Designing a nanobody against the Fe-S cluster assembly protein HesB

The target is HesB from Actinomycetes: MLQLTENATTIVRSISEQSQGAGLRLASNAEPDGALSAALVPTAEAEDQVIEQEGARVFLDQGAAAELDDKILDAGMDASGNVQFGISQQG

The starting nanobody, numbered sequentially rather than by an antibody scheme, is: EVQLVESGGGLVQPGRSLTLSCAASGFTSGILSMGWYRQAPGKQRELVAAIMGGKPEYADSVKGRFTISRDNAKNSIYLQMNSLRPEDTALYYCAAIRGGDYLTLYWGQGTQVTVSS

Predicted starting complex, target first:
Amino acid sequence: MLQLTENATTIVRSISEQSQGAGLRLASNAEPDGALSAALVPTAEAEDQVIEQEGARVFLDQGAAAELDDKILDAGMDASGNVQFGISQQG
Amino acid sequence: EVQLVESGGGLVQPGRSLTLSCAASGFTSGILSMGWYRQAPGKQRELVAAIMGGKPEYADSVKGRFTISRDNAKNSIYLQMNSLRPEDTALYYCAAIRGGDYLTLYWGQGTQVTVSS
């Protein structure tokens, strides 16, 4: 199961607390090259894996759930103050 | 430099319509998704609508009244807001996620929509 760092949890929670049901959706099923796509969405799709951690919501389509099962989502800010998300390997 | 510029806000009477526009510039490529948020006075910012891979999604409070669309050639999104109500009064923000080495979330400055008699 995808794990969130403390930084990612804090940032995604900020987004989720703004709207009931909102979260970060990660998807790979619709991408022809298997690349990960991402959106802030107001609700999960019916078949998404839902990861909820301390008020942070992350939604994964079936392909993303499989691909990210052994990964970590991290987040931080760039020099201009924009949020950046990164994916890395667990342990 | 990446910029999101909103426009189309204004003062309207209940029941009327507005169209918001957001133009994205400074993106070389890799816009994965775009969406609209709003923040009403005294409330937290909430997600209104998003479009990912051509598929729109809406908050329950606006479903059936608002329509998001995207023009990929212009790197722009639009929010058609019909049947406006006083509770739709808010500062409306455009947001985008860019792919690449990292997924980066960008925000615009906002455009004010006021629905009042």

All structures and binding effects here are computed predictions, not laboratory measurements.

In the nanobody's CDR2, M52 lies against target residues R25, S37, A38 and A39. What does M52->E do? The design comes out far behind the start in the prediction, with no reliable binding pose. Although glutamate could in principle pair with R25, the site may need methionine's nonpolar bulk more.

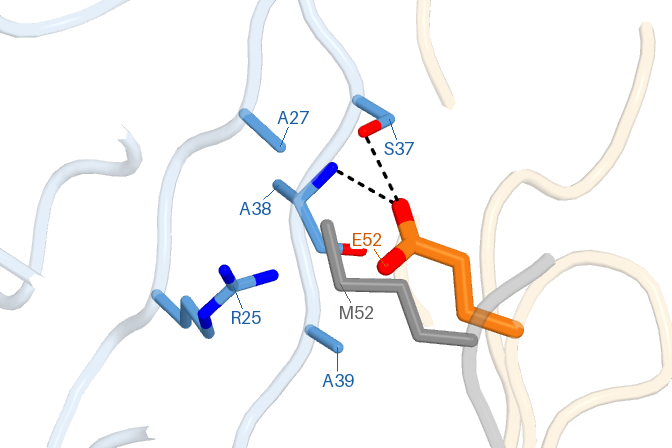
M52->E is shown with the old side chain in gray, the new one in orange, and target residues R25, A27, S37, A38 and A39 in blue. Each close-up shows one of several predicted models, with close polar atoms joined by dashes; only those that persist from model to model count as bonds in the text.

S33 in CDR1 hydrogen-bonds to the backbone of target A38 and touches A39. How does S33->Y fare? It is expected to reduce affinity sharply, and the complex cannot be modelled with confidence. Tyrosine keeps a hydroxyl, but probably holds it too far out to make serine's bond.

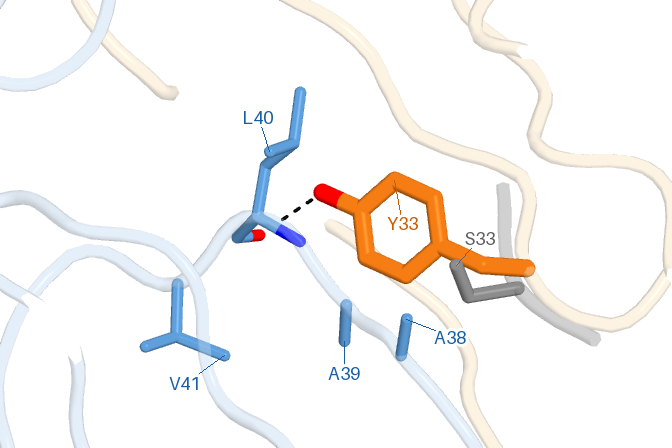
S33->Y is shown with target A38, A39, L40 and V41.

What about S33->G, which removes the side chain that meets target A38 and A39? This also falls far behind in the prediction, without a dependable pose. Glycine adds no bulk, so the missing hydroxyl or a looser backbone is the likelier cause.

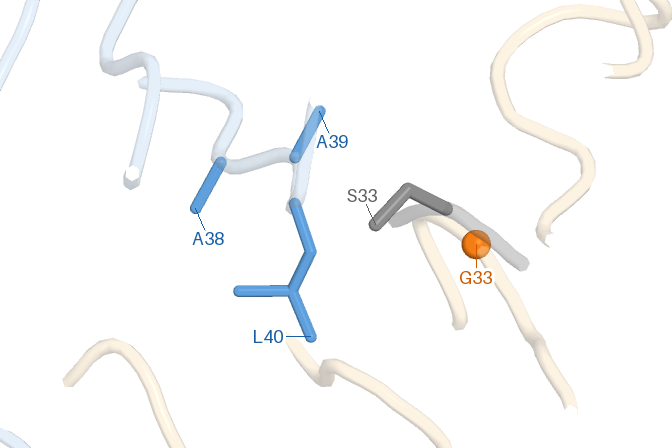
S33->G appears beside target A38, A39 and L40.

T104 in CDR3 rests against target Q84 and hydrogen-bonds to it. What follows from T104->I? A large reduction in affinity is expected, and the nanobody's placement becomes uncertain. Isoleucine is branched like threonine but has no hydroxyl, which suggests that the polar contact matters.

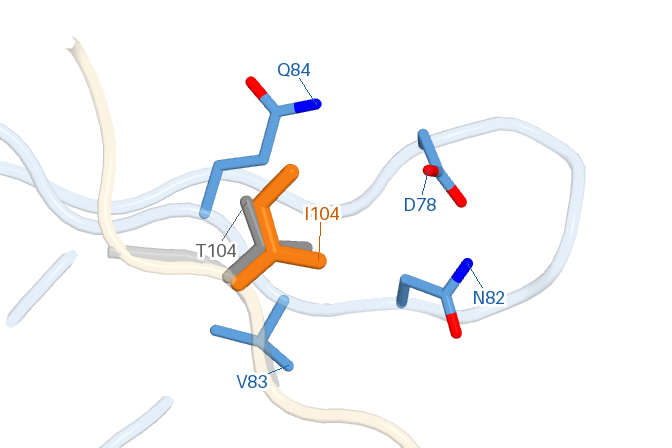
T104->I is drawn with target D78, N82, V83 and Q84.

L32 in CDR1 touches target S37. What happens with L32->A? The prediction puts this design far behind and finds no convincing pose. Leucine may support the loop's shape as well as covering S37, and alanine may be too short for either role.

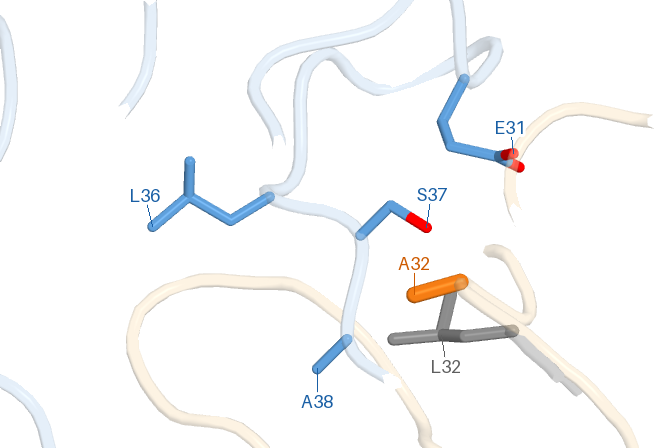
L32->A is shown near target E31, L36, S37 and A38.

L103 in CDR3 contacts target A38 and F85, and shares a backbone hydrogen bond with F85. What does L103->F bring? It comes out far ahead in the prediction and becomes the current lead, so subsequent designs carry it. The ring keeps those contacts and reaches target L26 and L36, while nanobody Y102 gains contact with target G86. Phenylalanine seems to fill this hydrophobic patch more completely.

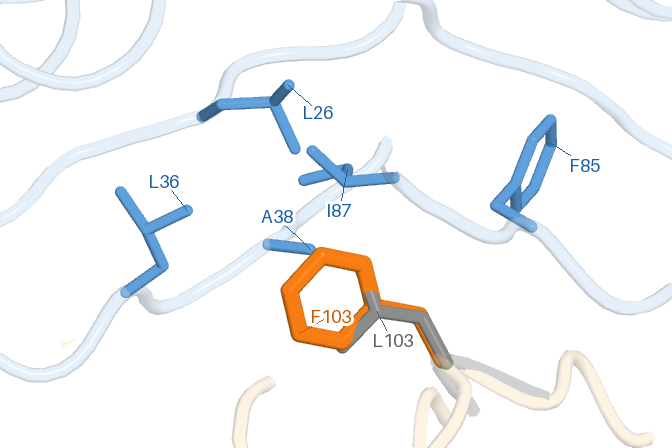
L103->F appears among target L26, L36, A38, F85 and I87.

On this new background, how does L32->Y fare at the CDR1 position touching target S37? It is expected to reduce affinity greatly, and no trustworthy pose emerges. With both alanine and tyrosine disfavored, the position appears to suit leucine's intermediate size and shape.

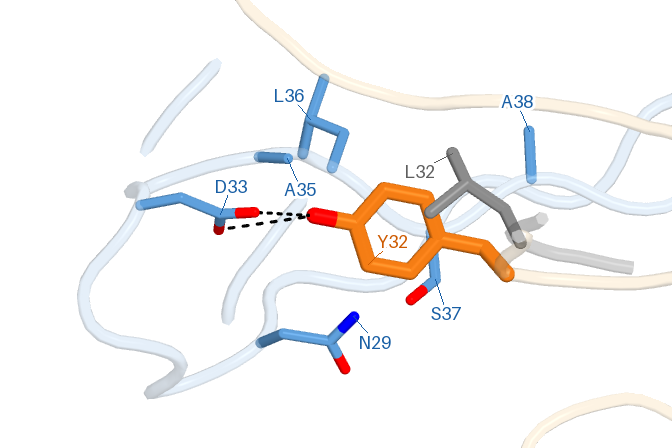
L32->Y is drawn with target N29, D33, A35, L36, S37 and A38.

In the current lead, I97 of CDR3 sits against target A38, A39 and L40. What is the effect of I97->V? The design lands far behind in the prediction. Valine reaches only A38, and nanobody L105 no longer nestles against target V83. Removing a single carbon apparently loosens the fit beyond the mutated site.

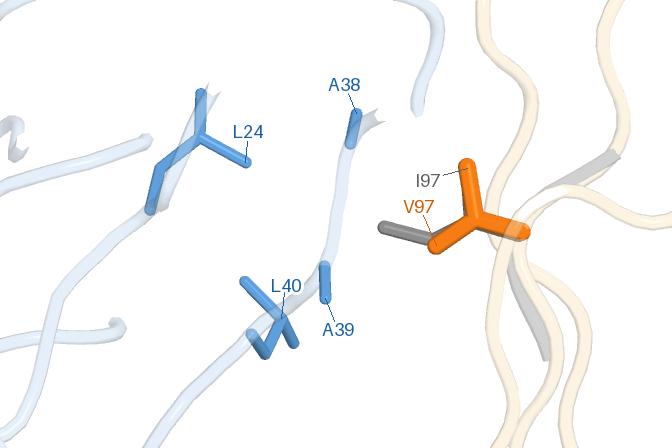
I97->V is shown with target L24, A38, A39 and L40.

Nanobody M52 now spans target R25, A27, S37, A38 and A39. Where does M52->S leave the design? It comes out behind the current lead in the prediction. Serine only grazes A39. Elsewhere, nanobody K55 and Y102 lose their close packing with target E45 and G86, respectively, and nanobody T104 loses its hydrogen bond to target Q84. Methionine's long nonpolar chain probably helps seat the wider interface.

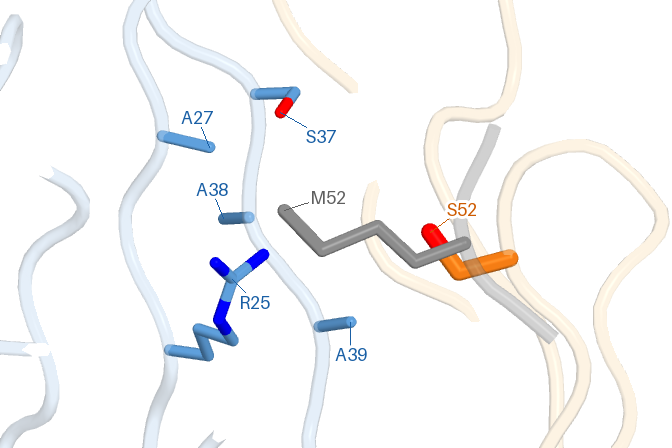
M52->S appears beside target R25, A27, S37, A38 and A39.

Nanobody S33 still bonds to the backbone of target A38 and touches A39. What does S33->V do? The mutation is expected to reduce affinity steeply, leaving no well-defined pose. Valine is fairly small, but its side chain cannot hydrogen-bond, which again points to serine's hydroxyl.

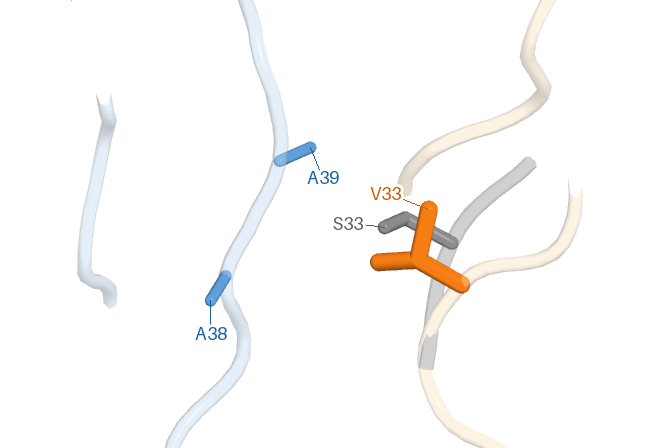
S33->V is drawn with target A38 and A39.

Nanobody F103 lies among target L26, L36, A38 and F85. How does F103->A compare? It ends up far behind in the prediction, with the binding arrangement unresolved. Alanine retains the backbone groups that bond to F85, so the loss probably reflects missing hydrophobic bulk.

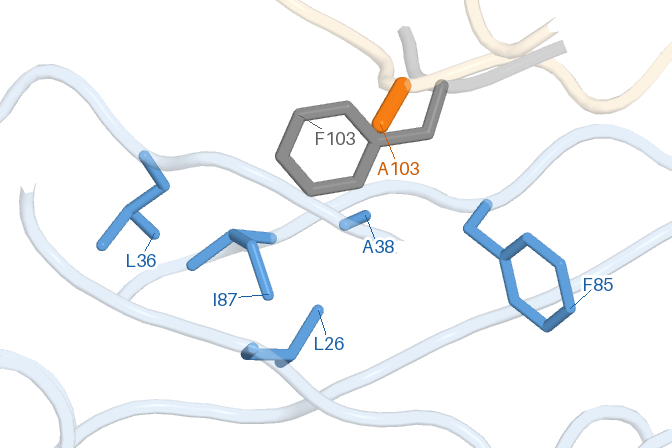
F103->A is shown among target L26, L36, A38, F85 and I87.

What happens when I97->E changes the CDR3 side chain that meets target A38, A39 and L40? Affinity is expected to be much reduced, and the model offers no reliable pose. Burying a charge against these nonpolar residues is likely to be costly.

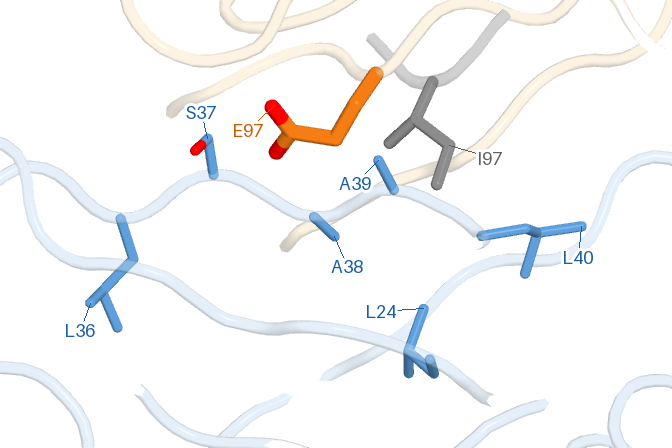
I97->E appears with target L24, L36, S37, A38, A39 and L40.

E57 in CDR2 touches target P42 and sits near target E45. What comes of E57->N? This design comes out ahead in the prediction and becomes the current lead, carrying N57 forward with F103. Asparagine touches target V41 and P42 and hydrogen-bonds to E45 and the backbone of T43, while nanobody M52 also reaches target A30. The gain plausibly comes from trading repulsion between negative charges for hydrogen bonds.

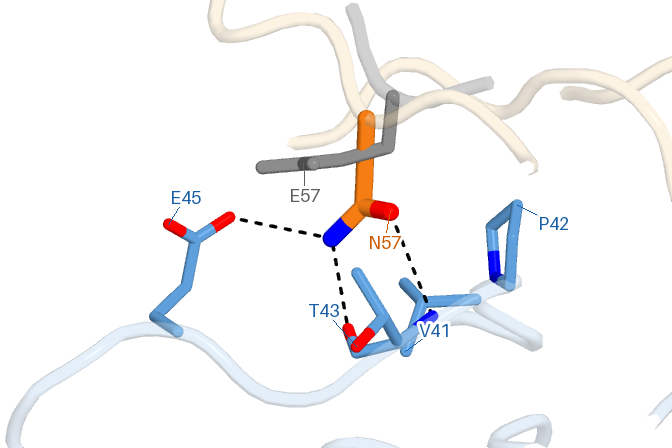
E57->N is drawn with target V41, P42, T43 and E45.

In this lead, nanobody I97 contacts target A38 and A39. How does I97->T turn out? The prediction places it far behind. Threonine touches A38 and hydrogen-bonds to its backbone, and nanobody L105 gains contact with target F85. However, position 97 no longer reaches A39, and nanobody M52 and F103 lose target A30 and L26, respectively. The new bond apparently cannot replace isoleucine's nonpolar volume.

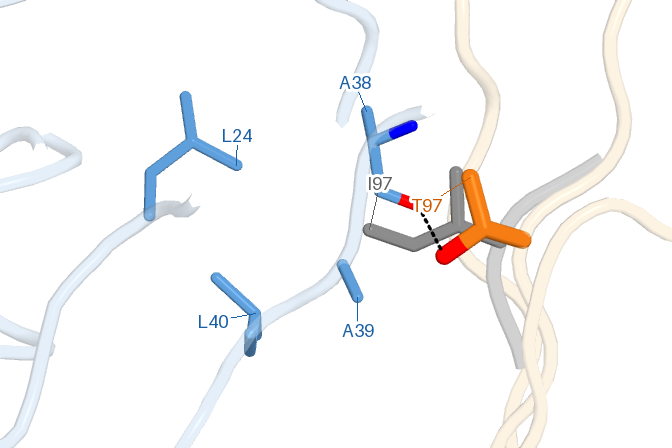
I97->T is shown beside target L24, A38, A39 and L40.

What if S33->M puts a flexible side chain where the nanobody's serine meets target A39 and the A38 backbone? It is expected to reduce affinity substantially, and no credible pose results. Like the other replacements here, methionine lacks a hydroxyl close to the backbone, which seems to be what the site needs.

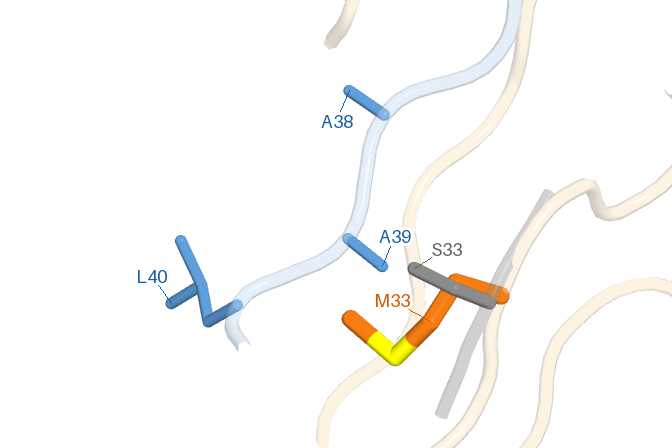
S33->M appears with target A38, A39 and L40.

What does F103->W do to the CDR3 contact with target L26, L36, A38 and F85? It comes out about level in the prediction, so the current lead keeps F103. Tryptophan preserves those contacts and the backbone bond and adds target I87, but nanobody Y102 loses contact with target F85. The gain and loss may offset each other.

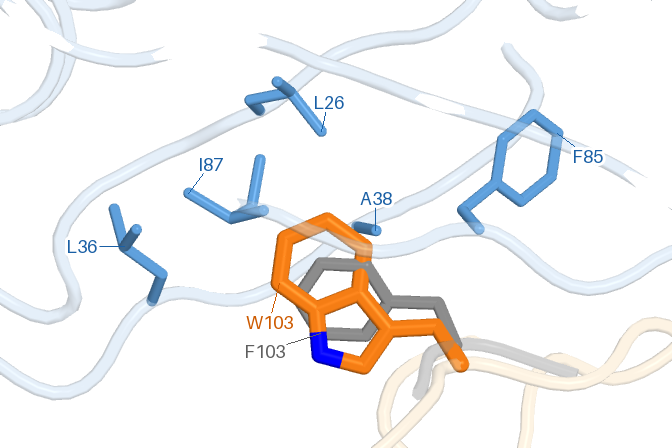
F103->W is drawn among target L26, L36, A38, F85 and I87.

The best design overall is L103->F/E57->N, which comes out far ahead of the start in the prediction and has a confidently modelled interface: EVQLVESGGGLVQPGRSLTLSCAASGFTSGILSMGWYRQAPGKQRELVAAIMGGKPNYADSVKGRFTISRDNAKNSIYLQMNSLRPEDTALYYCAAIRGGDYFTLYWGQGTQVTVSS

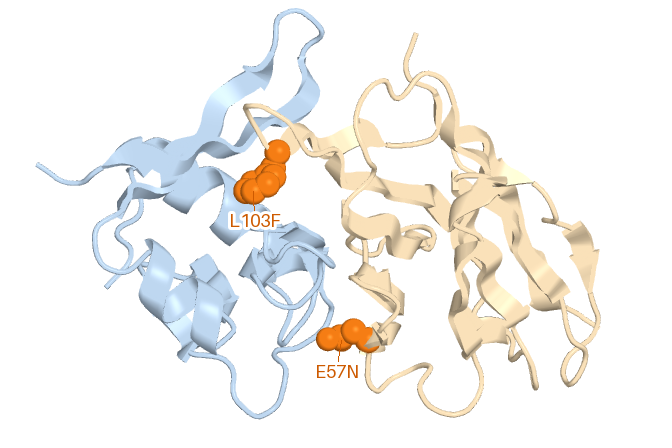
The whole final complex shows the target in pale blue and the nanobody in pale orange, with the L103->F/E57->N side chains as orange spheres.

The predictions favor a binder that fits closely over the target's strands around S37 to V41 and V83 to F85. On the nanobody, position 103 does best with an aromatic ring, and tryptophan offers no clear advantage over phenylalanine. Nonpolar L32, M52 and I97 outperform every replacement tried. The preferred polar residues have specific partners: S33 bonds to the backbone of target A38, T104 to target Q84, and neutral N57 to target T43 and E45. Nanobody Y37, L47 and L105 cover target L40 and K55 forms a salt bridge with target E45, although no mutation tests their importance.

The predictions argue against shrinking the nonpolar side chains, placing tyrosine at 32, giving up the short hydroxyl-bearing residues at 33 and 104, or using glutamate at 52, 57 or 97. They favor added hydrogen bonds when the surrounding hydrophobic fit is largely preserved.